We start with a 72-residue minibinder that lays its strands and a helix against a DUF3783 domain-containing protein from Clostridiaceae. Every structure and outcome here is computed, and none comes from an assay.

The target: MLNNHKSILIYGLDKEGQQALIAPNYSTIVISKEMANMKIKEIIDGYKFESNDKELPEEKVVIFNNFTDEELQGMIKLIRAVAPGCILAVVTPTSIDWTFAYLVEHLMEEREWYRSQQKGRS

The starting binder: EIIIEFRLKNGDFSEALRIARQIYEELKEENGDDEPNFTMPIFADDDDDDNLVFRARFEIGGRIYRVIVFLQ

Here is the predicted structure of the unmutated complex.
């Protein structure tokens, strides 16, 4: 079933990183700036929009859809090796309705929040 | 906002996910019929430590909850 298909959404990786993540057991979807205003569900469903020219940050992002927890563990180890510093997230019933740009900004804010807590204001 | 931290010795990502889902269900139960806004985790490398840190964020009842699980 197309709606139950495993997929990963990749943004900001170079060609070597993209190729490292291609496998036959899931779809690999490469995100471009033209897709910034597309909702996550639209991207997963394969719709193509001519989105507005909204700026996306220069970040490496990988988003997982419909993977098991065990599969995620293996994928995360691979991505940390081939694309250090990549932002990783899982599609949830909340985020599937967000635009890609909004999701990325949210993830960056959460990363910055964690980094500020790690320093502890000291 | 409320921060909940765990440290897992020999834990893995699957255990961190289970913890986050359990907390989601407890928050949903505590707040009646409201459904939490639930975003699945950001994995961030700590350049000084290389430890994997699992994070999840829930928003319900006007509060933000962050679950942080340190994997060793």
């Amino acid at each position: 079933m197309l709606n139950n298909h495993k997929s990963i959404l990749i943004y900001g990786l170079d060609k070597e990183g993209q190729q490292a993540l291609i496998a036959p057991n899931y779809s690999t979807i490469v995100i471009s700036k033209e897709m910034a205003n597309m909702k996550i569900k639209e991207i997963i469903d394969g719709y193509k929009f001519e989105s507005n020219d909204k700026e996306l940050p220069e970040e490496k992002v990988v988003i997982f859809n419909n993977f098991t927890d065990e599969e995620l563990q293996g994928m995360i180890k691979l991505i940390r090796a081939v694309a250090p510093g990549c932002i990783l997230a899982v599609v949830t019933p909340t985020s599937i309705d967000w635009t890609f740009a909004y999701l990325v900004e949210h993830l960056m804010e959460e990363r910055e929040w964690y980094r500020s807590q790690q320093k502890g204001r000291s | 906002e409320i921060i909940i931290e765990f440290r897992l010795k020999n834990g893995d990502f699957s255990e961190a996910l289970r913890i986050a889902r359990q907390i989601y269900e407890e928050l949903k139960e505590e707040n009646g019929d409201d459904e939490p806004n639930f975003t699945m985790p950001i994995f961030a490398d700590d350049d000084d430590d290389d430890n994997l840190v699992f994070r999840a964020r829930f928003e319900i009842g006007g509060r933000i909850y962050r679950v942080i699980v340190f994997l060793q």

The binder's first helix meets the target helix carrying D69, Q73 and I76. Its second strand runs past target V90, T92 and T94, and its later strands cover target E110, W113 and Y114. Each design is compared with the best so far, which we call the template.

We begin with P41T+D46E. Binder P41, in the second strand, grazes target L88 and A89, while loop residue D46 has no steady partner. With these substitutions, affinity will probably increase, and this becomes the template. T41 hydrogen-bonds to the target's L88 backbone, and E46 reaches target R115. Removing proline may suit the strand, though either substitution could be responsible.

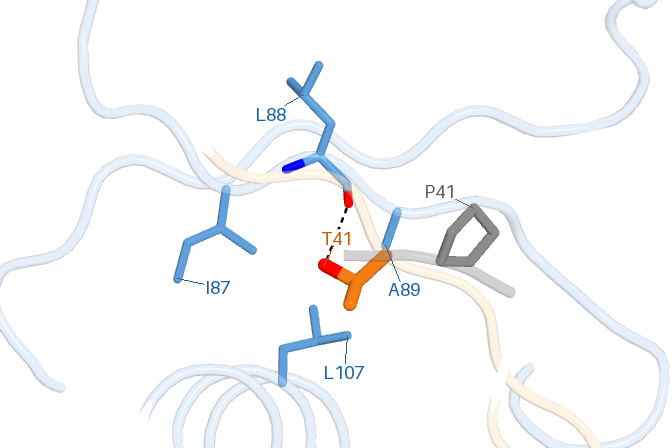
P41T near target L88 and A89, with the old side chain gray, the new one orange and target residues blue. These views use one predicted model apiece and draw its polar contacts as dashes; only those that persist from model to model count as bonds in the text.

Next is L17M+M40K. Helix residue L17 rests on target D69, and strand residue M40 on target V90. Predicted affinity comes out far behind the template's, and no reliable pose emerges. A charge beside valine could be costly, but this pair cannot establish that.

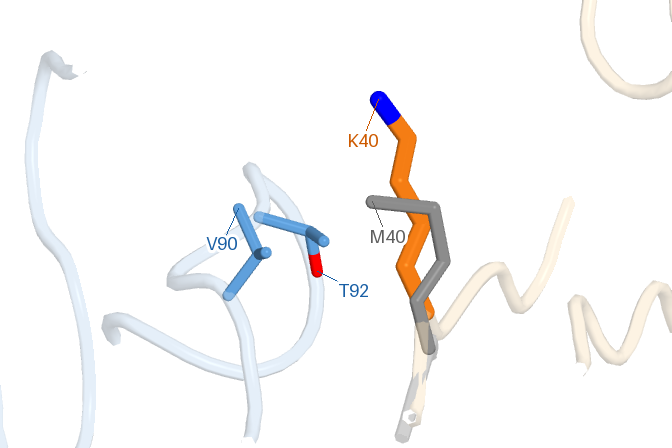
M40K beside target V90 and T92.

F13V alters a helix residue lying against target L72, Q73 and I76. Introduce it and you get a predicted improvement in binding, so we keep it. V13 still touches Q73 and I76, and backbone hydrogen bonds to Q73 appear from both V13 and S14. The smaller side chain may let the helices settle closer.

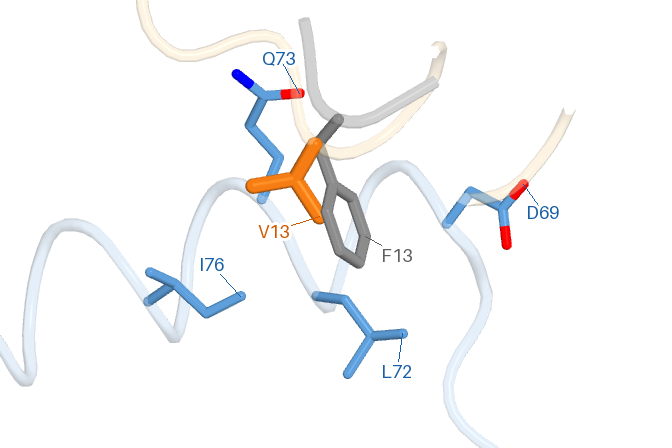
F13V among target L72, Q73 and I76.

Now take V13M+F43L, changing that valine and a second-strand ring that lies on target R111 and Y114. With these, modelled binding weakens. M13 loses I76, L43 loses R111, and binder S14 gives up its bond to Q73. Either site could account for the decline.

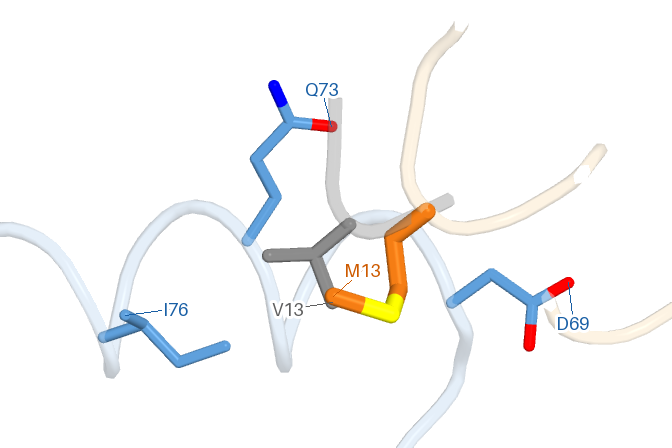
V13M near target Q73 and I76.

T39L replaces a second-strand threonine that touches target W98 and hydrogen-bonds to target H106. In that event, affinity will probably decrease. Leucine keeps both neighbours and adds target L107, but has no hydroxyl for the histidine. A small polar group seems to fit here better than extra hydrocarbon.

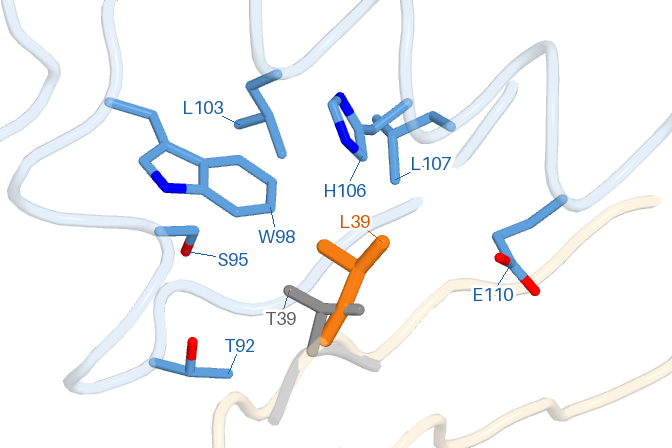
T39L among target W98, H106 and L107.

In D12T+L52E, binder loop residue D12 only brushes target Q73, and third-strand L52 leans on target R80. This variant's computed affinity comes out behind. T12 settles against Q73, but E52 hardly reaches R80 and forms no salt bridge. Losing leucine's contact with the arginine may be the cost, though the substitutions are not separated.

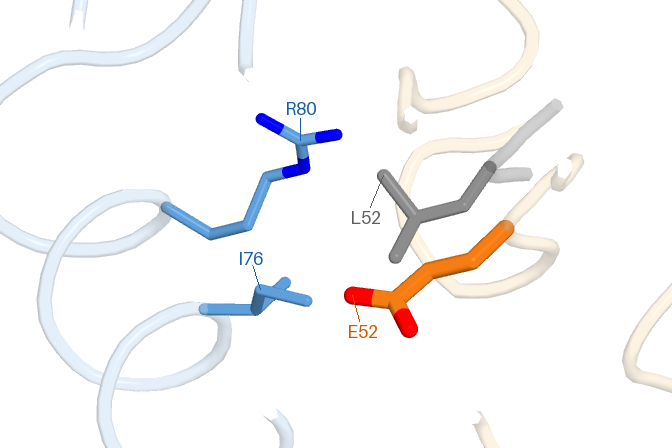
L52E near target I76 and R80.

Consider D48S+R66E. Loop residue D48 has no regular target contact, while fourth-strand R66 pairs with target E110 and lies on target W113. Introduce both and you get essentially no shift in predicted binding, so the template stays. S48 remains unengaged, E66 loses the salt bridge, and binder T39 loses its hydrogen bond. Fresh contacts with the target's L72, Q73 and I76 may compensate.

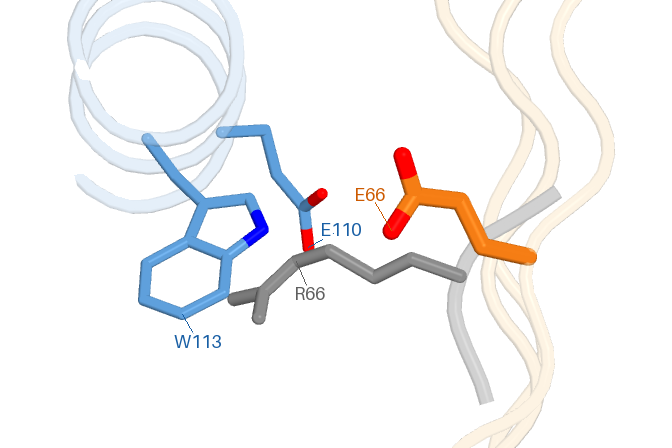
R66E near target E110 and W113.

Here is M40K alone, replacing the methionine on target V90. With it, predicted binding weakens sharply, and the model cannot place the binder confidently. So lysine suffices for a large loss, plausibly because its charge sits poorly against a nonpolar surface.

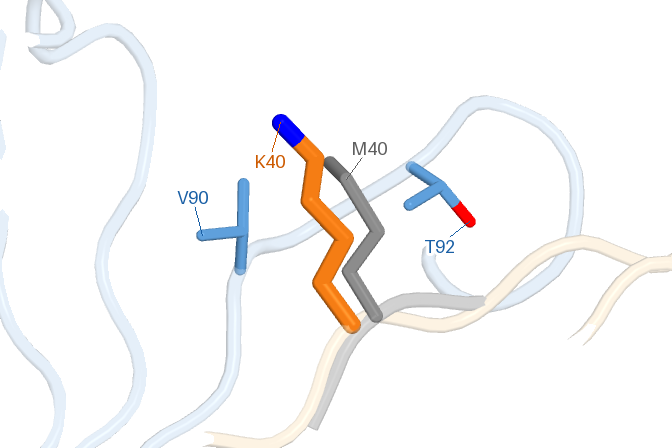
M40K with target V90 and T92.

D12V+F70Y changes the aspartate at the edge of target Q73 and a fourth-strand ring on target Y114. Affinity will probably decrease. The binder adopts a different pose, with V12 on target D69 and Y70 lacking a steady partner. That rearrangement makes it hard to blame either residue.

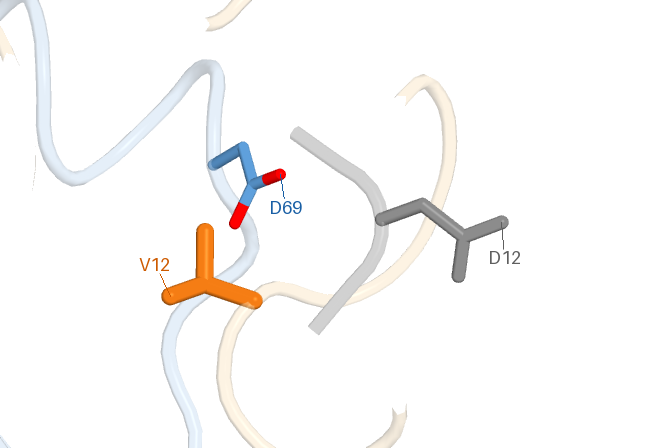
D12V near target D69, with the old binder laid onto the new pose.

I68V trims a fourth-strand residue that touches target W113. Its predicted affinity comes out about even, and we leave the template alone. Valine no longer holds the tryptophan, suggesting that this contact contributes little.

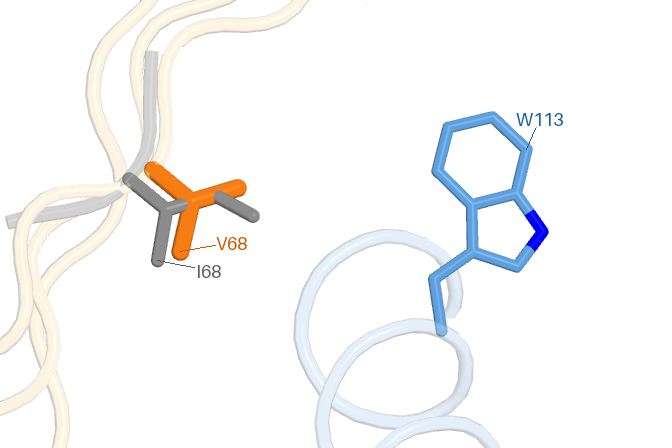
I68V beside target W113.

Now we have E1R+L17M+R66K. Binder E1 hydrogen-bonds to target W113, L17 touches target D69 and L72, and R66 engages target E110 and W113. Introduce all three and you get better modelled binding, so all go forward. R1 has no stable contact, while M17 and K66 keep their predecessors' partners. Binder A44 gains a backbone hydrogen bond to target R115, but other bonds disappear, and the contacts do not explain the gain.

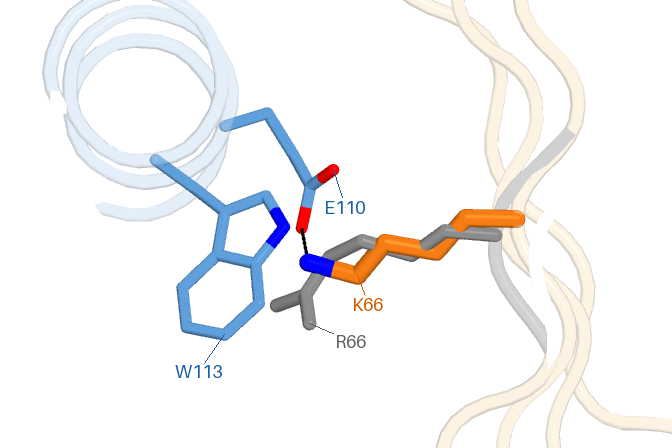
R66K near target E110 and W113.

K66R reverses one of those substitutions, at the lysine touching target E110 and W113. With it, predicted binding holds steady, and the template keeps lysine. Arginine makes the same contacts, so either positive side chain appears to serve.

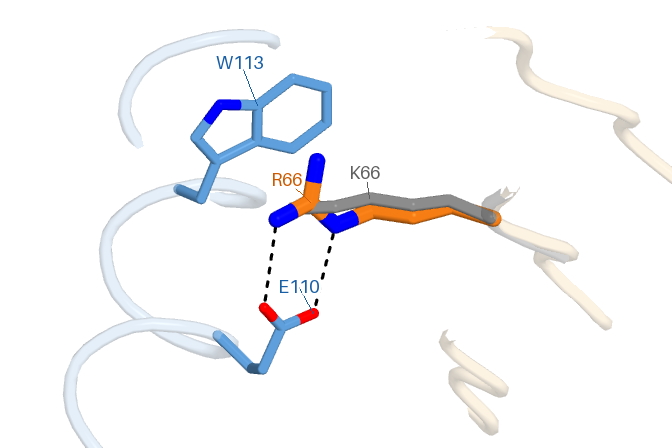
K66R beside target E110 and W113.

F43L+K66R combines that exchange with a change to the ring on target R111 and Y114. Affinity will probably decrease. R66 retains the salt bridge, but L43 loses Y114. Since K66R alone is neutral, F43L is the likely cause. Both designs containing it fall behind, suggesting that a broad ring spans these neighbours better.

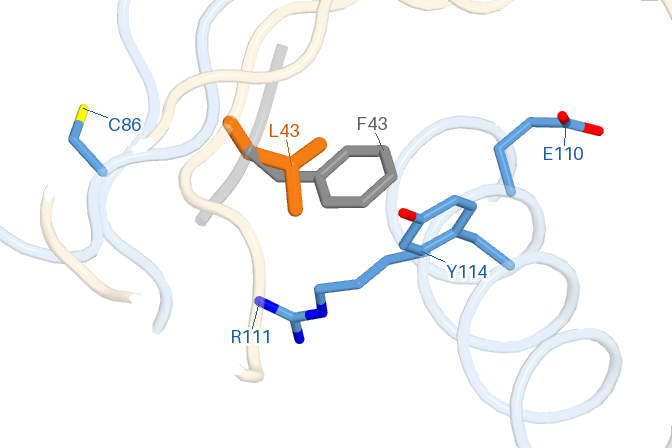
F43L near target R111 and Y114.

M40S+I42V shrinks two second-strand residues: M40 on target V90, and I42, which touches target L88 and pairs with its backbone. Computed affinity comes out far behind, with no dependable pose. Removing nonpolar bulk may undermine the strand's seating, though we cannot divide the loss between them.

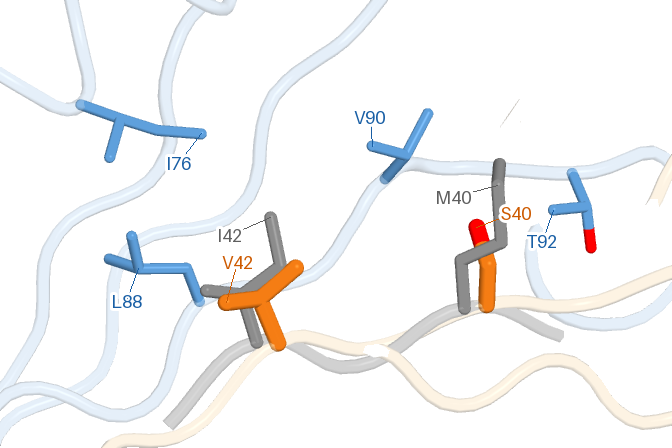
M40S+I42V near target L88 and V90, with the variant laid onto the earlier design's pose.

Next comes M40K+A44I+K66R. M40 contacts target V90, A44's backbone bonds to target R115, and K66 meets target E110 and W113. Introduce these and you get a steep decline in predicted binding. R66 keeps its partners, but the pose shifts: K40 makes backbone bonds to target T92 and T94, and I44 pairs with target L88. The strand seems to slip by two residues, taking lysine away from V90.

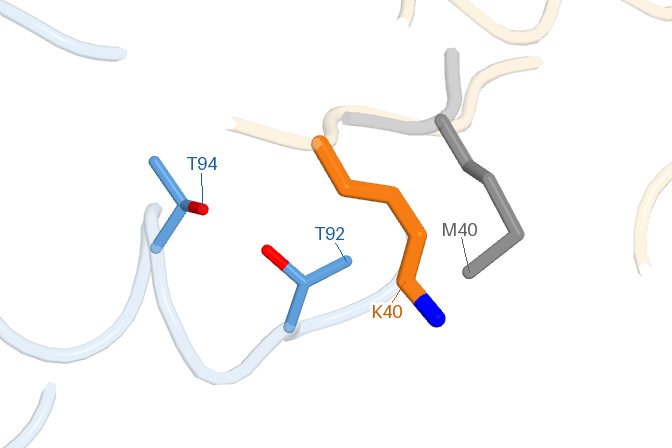
M40K near target T92 and T94, with the old binder laid onto the new pose.

In R55V+K66R, both old residues, on the third and fourth strands, form salt bridges with target E110. With this pair, modelled binding improves, and we adopt it. V55 scarcely touches E110, R66 keeps its bridge, and binder T41 and I68 gain contacts with target E110 and W113, respectively. K66R being neutral alone, the credit probably goes to R55V. Valine suits a strand and may relieve crowding among positive charges.

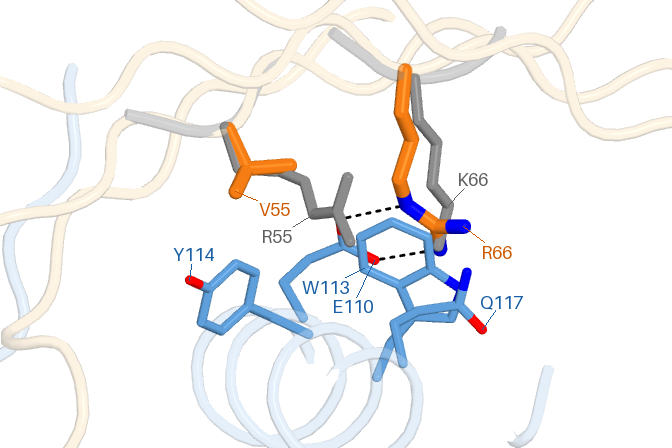
R55V+K66R near target E110, W113 and Y114.

S14N lengthens a helix residue that only skims target D69, E70 and Q73. With this substitution, affinity will probably increase, and it is carried forward. N14 lies against D69 and E70 and hydrogen-bonds to E70, including its backbone. The amide apparently reaches partners that serine cannot.

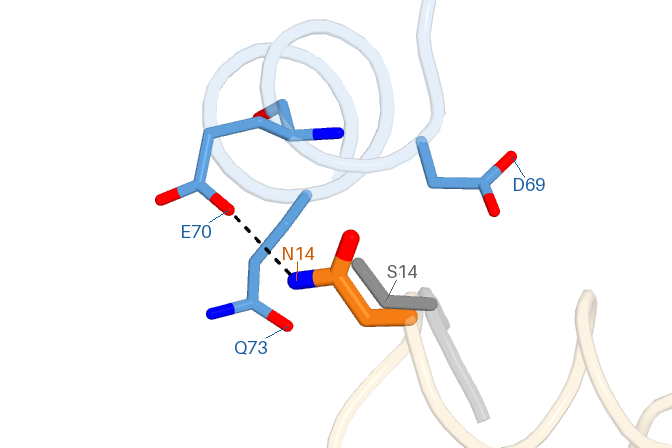
S14N among target D69, E70 and Q73.

That gives our best design, E1R+F13V+S14N+L17M+P41T+D46E+R55V relative to the start. It is predicted to bind far better, with a confidently modelled interface.

Its sequence: RIIIEFRLKNGDVNEAMRIARQIYEELKEENGDDEPNFTMTIFADEDDDDNLVFVARFEIGGRIYRVIVFLQ

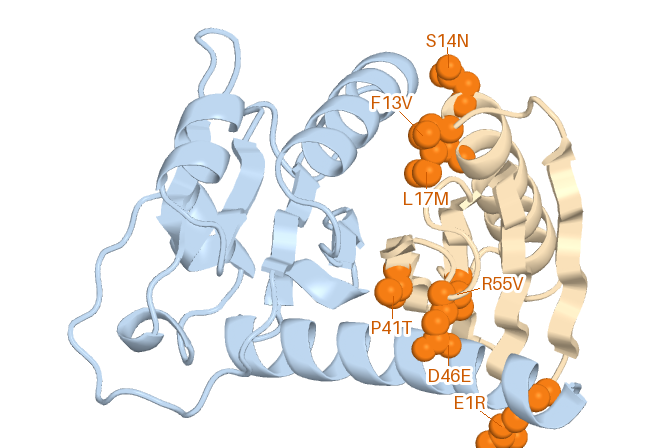
The final complex, with the target pale blue, the binder pale orange and side chains that differ from the start as orange spheres.

So what does this target want? On the binder's helix, the predictions favor a compact valine at 13 against target Q73 and I76, and an asparagine at 14 for target E70. Along the second strand, they favor backbone bonding to target L88, T92 and T94, threonine over leucine at 39 beside target H106, and phenylalanine at 43 across target R111 and Y114. Keep methionine at 40: every design replacing it fares far worse, although its V90 contact drops out of the final model.

Around target E110, the predictions favor valine over arginine at binder position 55, with binder R57 and either arginine or lysine at 66 supplying salt bridges. Position 68 tolerates trimming. Above all, avoid lysine at 40, and be cautious about shrinking the nonpolar side chains of the second strand.